Side-chain substitutions in a minibinder for a bacterial OB-fold protein

Our target was a bacterial Zn-ribbon domain-containing OB-fold protein: MTTTEAVRPLLPVIEPNDGHPYVAGSRCKACGHTYVGTRDVCAKCTARDAMEHVQLAETGKVWAWTVVHRSFPGVATPFVDVIVDLDDGAHIKGTLVDVEPDAVTPDMPVRMVFREVIPAGADKPYLTYLFVPAQGAAA

Our starting binder was: QFTMRIIFDLASGDYIEVKANMPMAPSPDDSDDDDEKMMELFGMVFEQAAPFEVVKLHITAREN

Backbone model:
């Protein structure tokens, strides 16, 4: 029973997948619209019993953003929060890093990366996702 | 392209200013999707006020 202890996901939608993590989503088989997490009814077309589990796309474009200059004690600022239009049509919020806050633009290409972080006040790492500019598209 | 500006006046007498940048118009073929994204954006903006005791807010939106 002594085995590698898996890093706990920071959010329920993050699936560790034995070291190949992804964000869980739902796709409507009736209309094709894709959502973050689990859904029973499609918000776009109202179909029931049509949702299938998918792994969300990991590239997309910035839809909206805000720069956070002040936060809880122990949280480093500034940082950029974004809403991303993922390539599969889902939208997801996250933190955009590796970018100057005043360099963010509409439709900026971004990609999802998974990182282990230790949240302020925590004593062990958690698995989360962040966004970065899509500089490594060739990779 | 719009910039939404919210000023949160704090119980301390200080304030915080939150600016959010968002597109001008929704897609014609994603009408309900734009509503969900806008609600998410408002959630992100108001979440910035969570560490503080807010007593008043002011909202301005401007087309860029």
């Amino acid at each position: 029973m002594t085995t590698t202890e898996a890093v706990r996901p920071l959010l329920p939608v993050i699936e560790p997948n034995d070291g190949h993590p992804y964000v869980a989503g739902s796709r409507c088989k009736a209309c094709g619209h894709t959502y973050v997490g689990t859904r029973d009814v499609c918000a776009k077309c109202t179909a029931r019993d049509a949702m299938e589990h998918v792994q969300l796309a990991e590239t997309g474009k910035v839809w909206a953003w805000t720069v956070v200059h002040r936060s809880f004690p122990g949280v480093a600022t500034p940082f950029v929060d974004v809403i991303v239009d993922l390539d599969d049509g889902a939208h997801i919020k996250g933190t955009l890093v590796d970018v100057e806050p005043d360099a963010v633009t509409p439709d900026m290409p971004v990609r999802m990366v998974f990182r282990e972080v230790i949240p302020a006040g925590a004593d062990k790492p958690y698995l989360t996702y962040l966004f970065v500019p899509a500089q490594g598209a060739a990779a | 392209q719009f910039t939404m500006r919210i000023i949160f006046d704090l119980a301390s007498g200080d304030y915080i200013e939150v600016k959010a940048n968002m597109p001008m118009a929704p897609s014609p073929d994603d009408s309900d999707d734009d509503d969900e994204k806008m609600m998410e954006l408002f959630g992100m903006v108001f979440e910035q006020a969570a560490p503080f005791e807010v007593v008043k807010l002011h909202i301005t939106a401007r087309e860029n």

All effects on binding were estimated from computed structures, and neither was tested by experiment.

1. We began with P23→F, at a binder loop proline that rested against target W63. For this variant, binding probably deteriorated relative to the start. The phenylalanine found no lasting partner, and binder N21 lost its backbone pairing with target W65 to binder K19. The proline may have helped keep the neighboring strand in register.

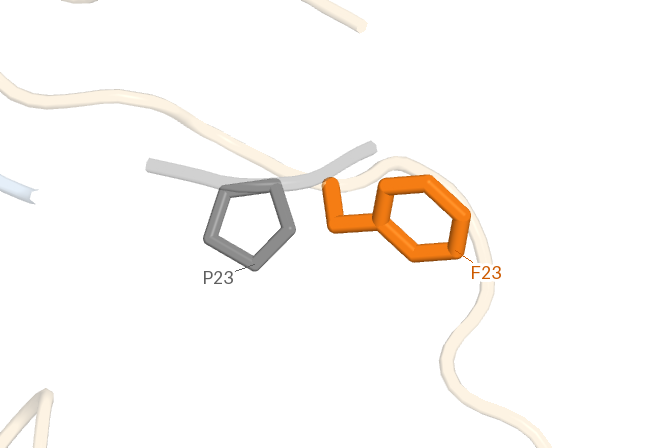
P23→F is shown with the old binder laid onto the new pose, the old side chain gray and the new orange; target residues, blue in other close-ups, are too distant to draw. Throughout, dashed lines are the polar contacts of just the one model drawn; a bond that most other predictions lack is treated as absent in the text.

2. In the binder's helix, E36→F replaced a glutamate that formed a salt bridge with target R39 and touched H91. Computed against the running best, still the start, the outcome was flat. The ring only grazed H91, while binder D34 gained contact with target W63, perhaps offsetting the lost bridge.

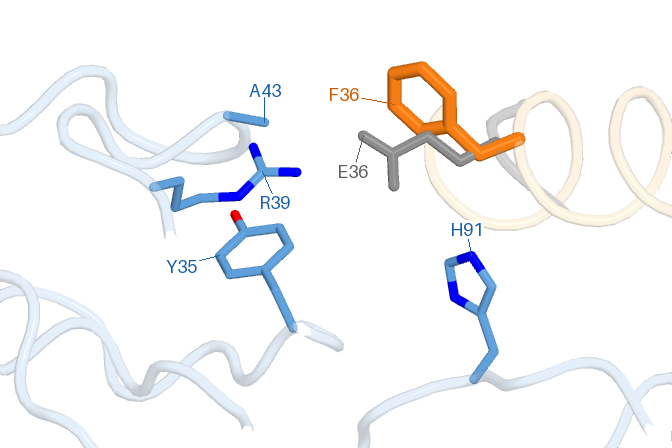
E36→F is shown with target Y35, R39, A43 and H91.

3. One helical turn along, E40→Y replaced a glutamate that lay against target I83 and paired with the charge of K93. When we introduced it, what we saw was looser predicted binding. The tyrosine kept I83 and hydrogen-bonded to the backbone of target H91, but the binder shifted and its strand pairing changed. Both the added bulk and the missing charge may have mattered.

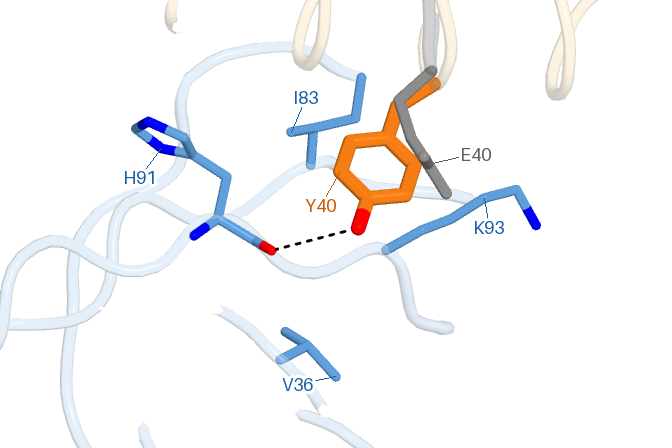
E40→Y is shown with target V36, I83, H91 and K93.

4. On the binder's second strand, N21→H changed a residue that paired with the backbone of target W65 and leaned against that tryptophan. What it produced was tighter modeled binding. Histidine preserved both interactions, and binder A50 reached target F72. A flat ring plausibly suited the tryptophan better than a small amide. This design became the running best.

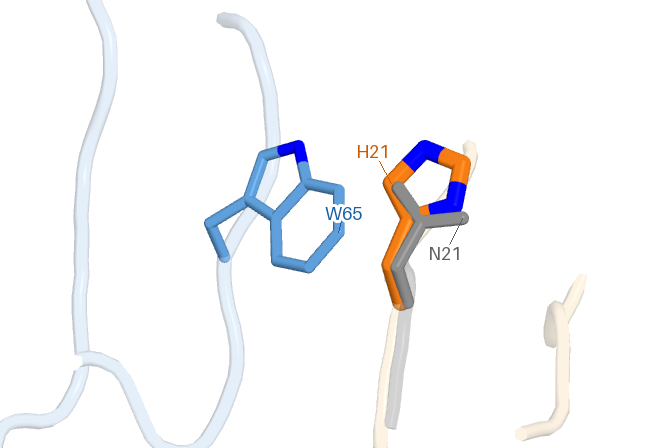
N21→H is shown with target W65.

5. P51→L altered the loop after the binder's helix, where proline sat against target S71 and F72. It seemed from the model that this variant bound far less strongly than the running best. The binder could not be placed reliably, so we had no new contacts to interpret. The loop may have needed proline's restricted backbone.

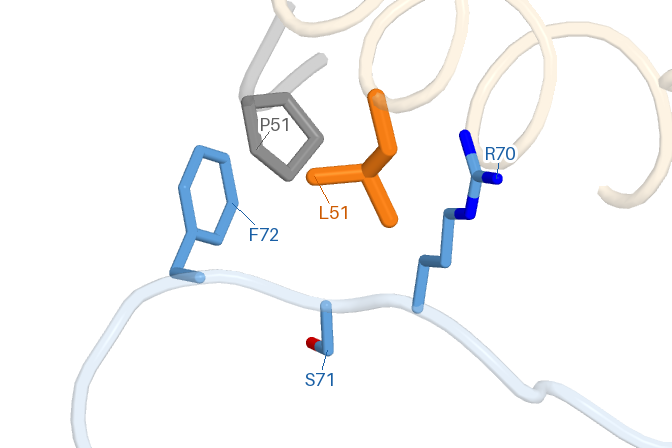
P51→L is shown with target R70, S71 and F72.

6. With E36→L, we returned to the helix glutamate that contacted target R39 and H91. For this variant, binding probably deteriorated. Leucine only brushed H91, although binder L41 gained contact with target W63. Phenylalanine had also removed the salt bridge without a predicted penalty, so lost charge alone could not explain this result.

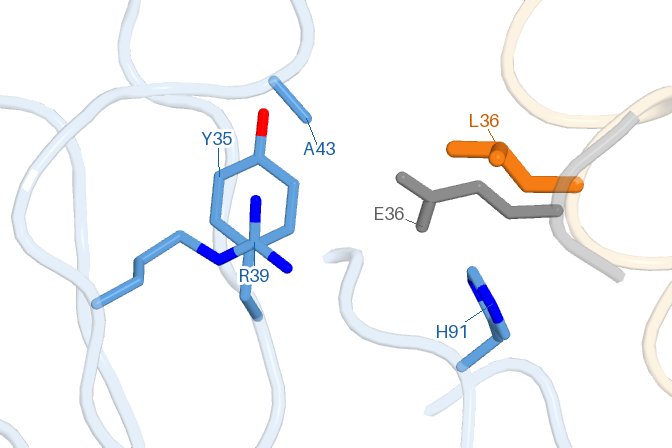
E36→L is shown with target Y35, R39, A43 and H91.

7. P51→Y put an aromatic residue in place of the loop proline beside target S71 and F72. Computed against the running best, the outcome was strongly negative for binding. No trustworthy arrangement of the complex emerged. A ring that could in principle stack with F72 was apparently no substitute for proline's shape.

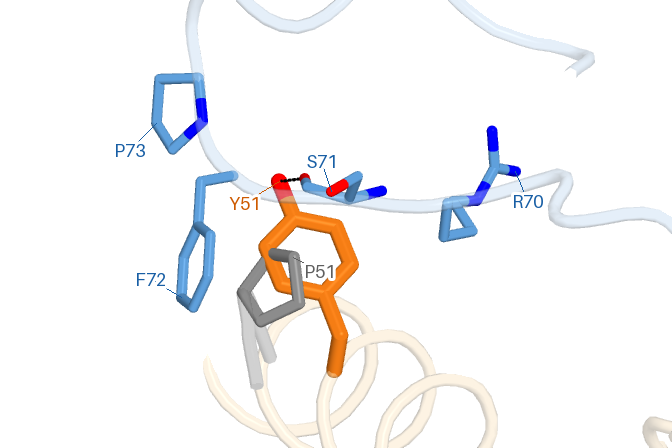
P51→Y is shown with target R70, S71, F72 and P73.

8. Early in the binder's helix, D32→L replaced an aspartate that only skimmed target A43 and K44. When we introduced it, predicted binding held steady. Leucine had no persistent partner. Elsewhere, gains such as backbone pairing between binder E17 and target H69 may have balanced losses that included hydrogen bonds to target T66. The substitution was not carried forward.

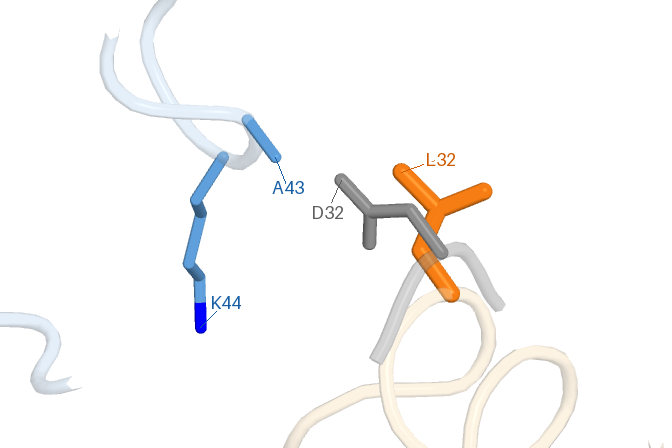
D32→L is shown with target A43 and K44.

9. P51→T exchanged the loop proline at target S71 and F72 for a small, polar, branched residue. What it produced was much weaker modeled binding, again without a dependable placement. Three quite different side chains had now fared alike, which suggested that the common cause was losing proline itself.

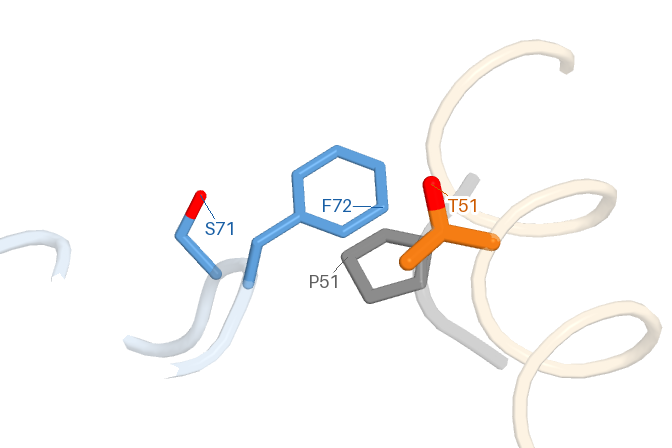
P51→T is shown laid onto the earlier design's pose, with target S71 and F72.

10. At the end of the binder's second strand, M22→F replaced a methionine in marginal contact with target W63 and A64. It seemed from the prediction that this variant bound about as strongly as the running best. The ring did settle against W63, but perhaps added little at a tryptophan the binder already covered. Methionine stayed.

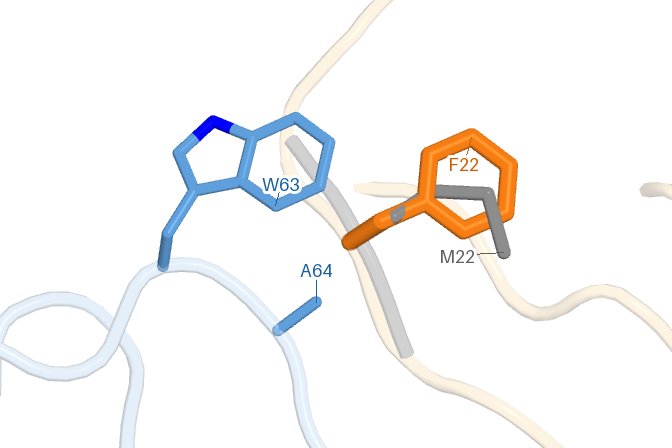
M22→F is shown with target W63 and A64.

11. F52→W enlarged a binder loop residue that lay against target R70. For this variant, binding probably deteriorated. Tryptophan made no sustained contact, binder A50 and P51 came away from target F72 and S71 respectively, and binder D14 lost its salt bridge to R70. Although binder M44 reached target T66, the larger ring likely fitted poorly and unsettled this end of the interface.

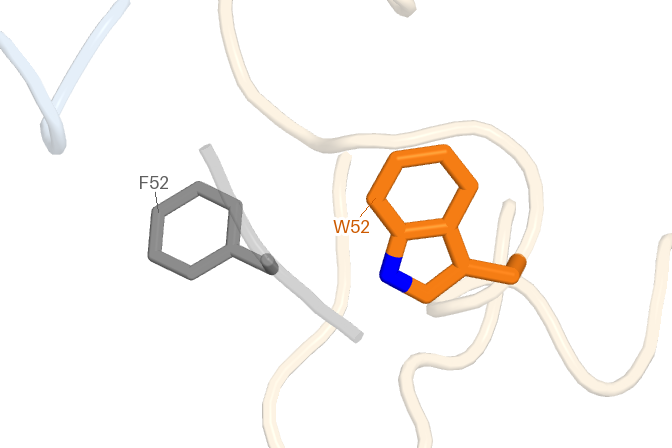
F52→W is shown with the old binder laid onto the new pose and no target residue near enough to draw.

12. On the binder's first strand, D9→E lengthened an aspartate that had no regular contact with the target. Computed against the running best, the outcome was negative for binding. Glutamate had no regular partner either, and the contacts offered no explanation.

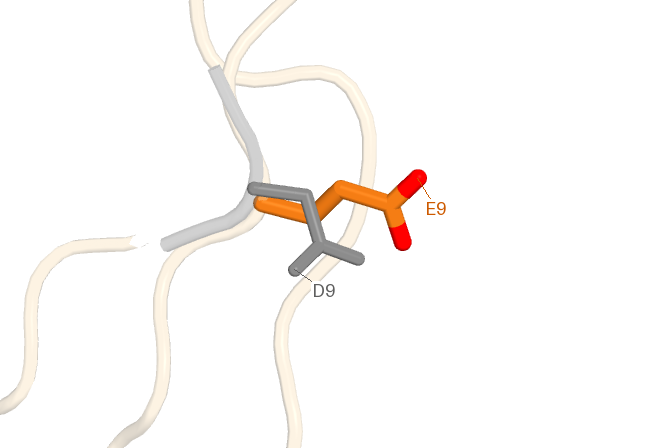
D9→E is shown with no target residue near enough to draw.

13. Back on the second strand, K19→T replaced a lysine whose backbone hydrogen-bonded to target T66. When we introduced it, what we saw was tighter predicted binding. Threonine paired backbone to backbone with target V67, as binder E17 now did with H69. Binder V18 and F52 met target V68 and F72 respectively, while binder Q48 lost its hydrogen bond to T66, and A50 and P51 gave up some packing. Threonine's branched side chain favors an extended backbone, which may have helped the two strands align. This design became the running best, with H21 retained.

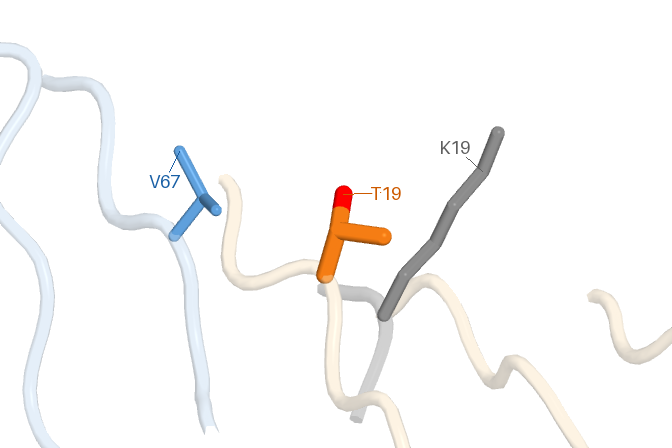
K19→T is shown with target V67.

14. Late in the binder's helix, Q48→V shortened a glutamine that touched target V68 and F79. What it produced was weaker computed binding. Valine kept V68 but no longer reached F79. Its short reach and its lower preference for helices were both plausible causes.

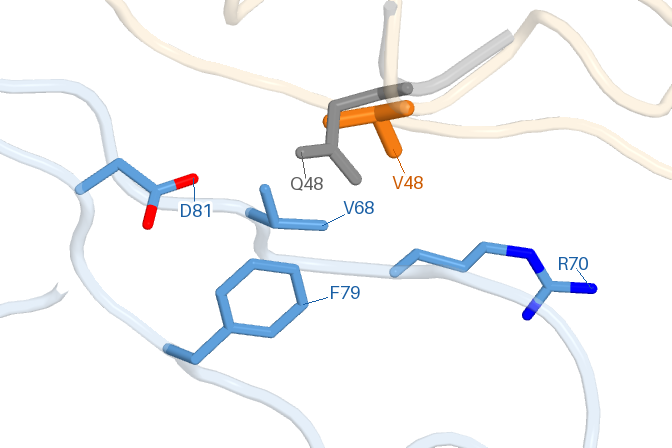
Q48→V is shown with target V68, R70, F79 and D81.

15. D30→M + D35→K replaced two binder aspartates, one in a loop and one in the helix, neither in steady contact with the target. It seemed from the model that this variant bound more strongly than the running best. Neither new side chain engaged the target consistently, but binder M24 now lay against target W63. Reduced repulsion within this very acidic stretch may have let the loop settle, though neither substitution could be credited alone. Both were carried forward.

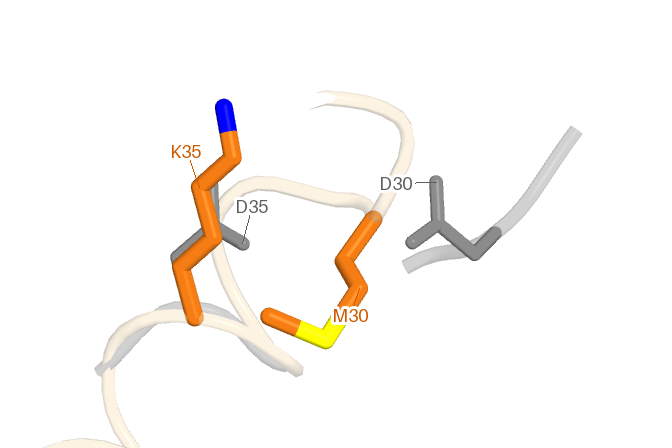
D30→M + D35→K is shown with the old binder laid onto the new pose and no target residue near enough to draw.

16. P23→F + K37→I changed the loop proline on target W63 and a helix lysine that touched target W63, I83 and H91 while forming a salt bridge with D85. For this variant, binding probably deteriorated sharply. Isoleucine kept the packing but lost the bridge, and phenylalanine scarcely reached W63. Binder M24 also left W63, and V18 left target T66. P23→F had been unfavorable in the starting binder, and losing the bridge may have added to the cost, but K37→I was never tried alone.

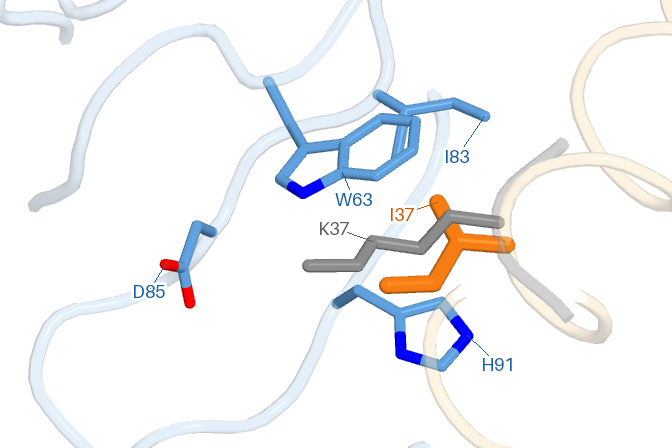
K37→I is shown with target W63, I83, D85 and H91.

The best overall was design 15, carrying K19→T + N21→H + D30→M + D35→K. It was predicted to bind far better than the start, and its interface was modeled with confidence.

Its sequence was: QFTMRIIFDLASGDYIEVTAHMPMAPSPDMSDDDKEKMMELFGMVFEQAAPFEVVKLHITAREN

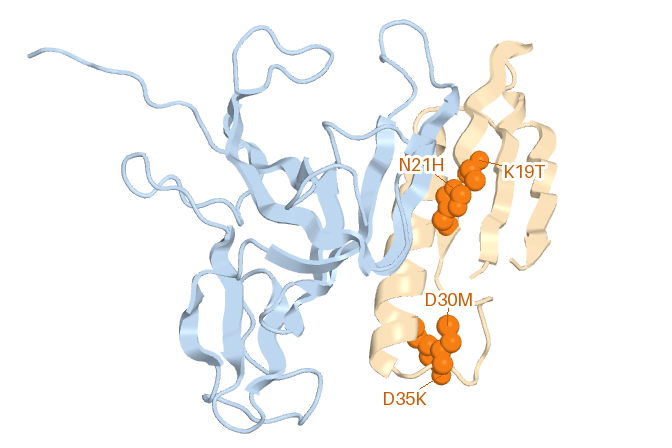
The whole final complex is shown with the target pale blue, the binder pale orange and the side chains that differ from the start as orange spheres.

So what did this target want from a binder? The predictions favored a strand, binder positions 17 to 21, that paired its backbone with the target's from W65 to R70. Strand-forming threonine suited position 19, and histidine suited position 21 against W65. Nearby, binder D14 supplied a negative charge for target R70.

Along the binder's helix, the favored design laid the long side chains of K37, E40, L41 and M44 around target I83, with K37 also bridging to target D85, and it kept glutamine at 48 against target V68. Binder P23, M24, K37 and M38 helped surround target W63. The predictions also preferred the less acidic pair of methionine and lysine at 30 and 35, although neither had a steady target partner.

Above all, the models favored keeping binder P51, likely for the shape it gave its loop. They also argued against phenylalanine at 23, especially together with isoleucine at 37, against larger aromatic residues at 40 and 52, and against valine at 48, leucine at 36 and glutamate at 9. No single substitution that added a large hydrophobic side chain improved predicted binding.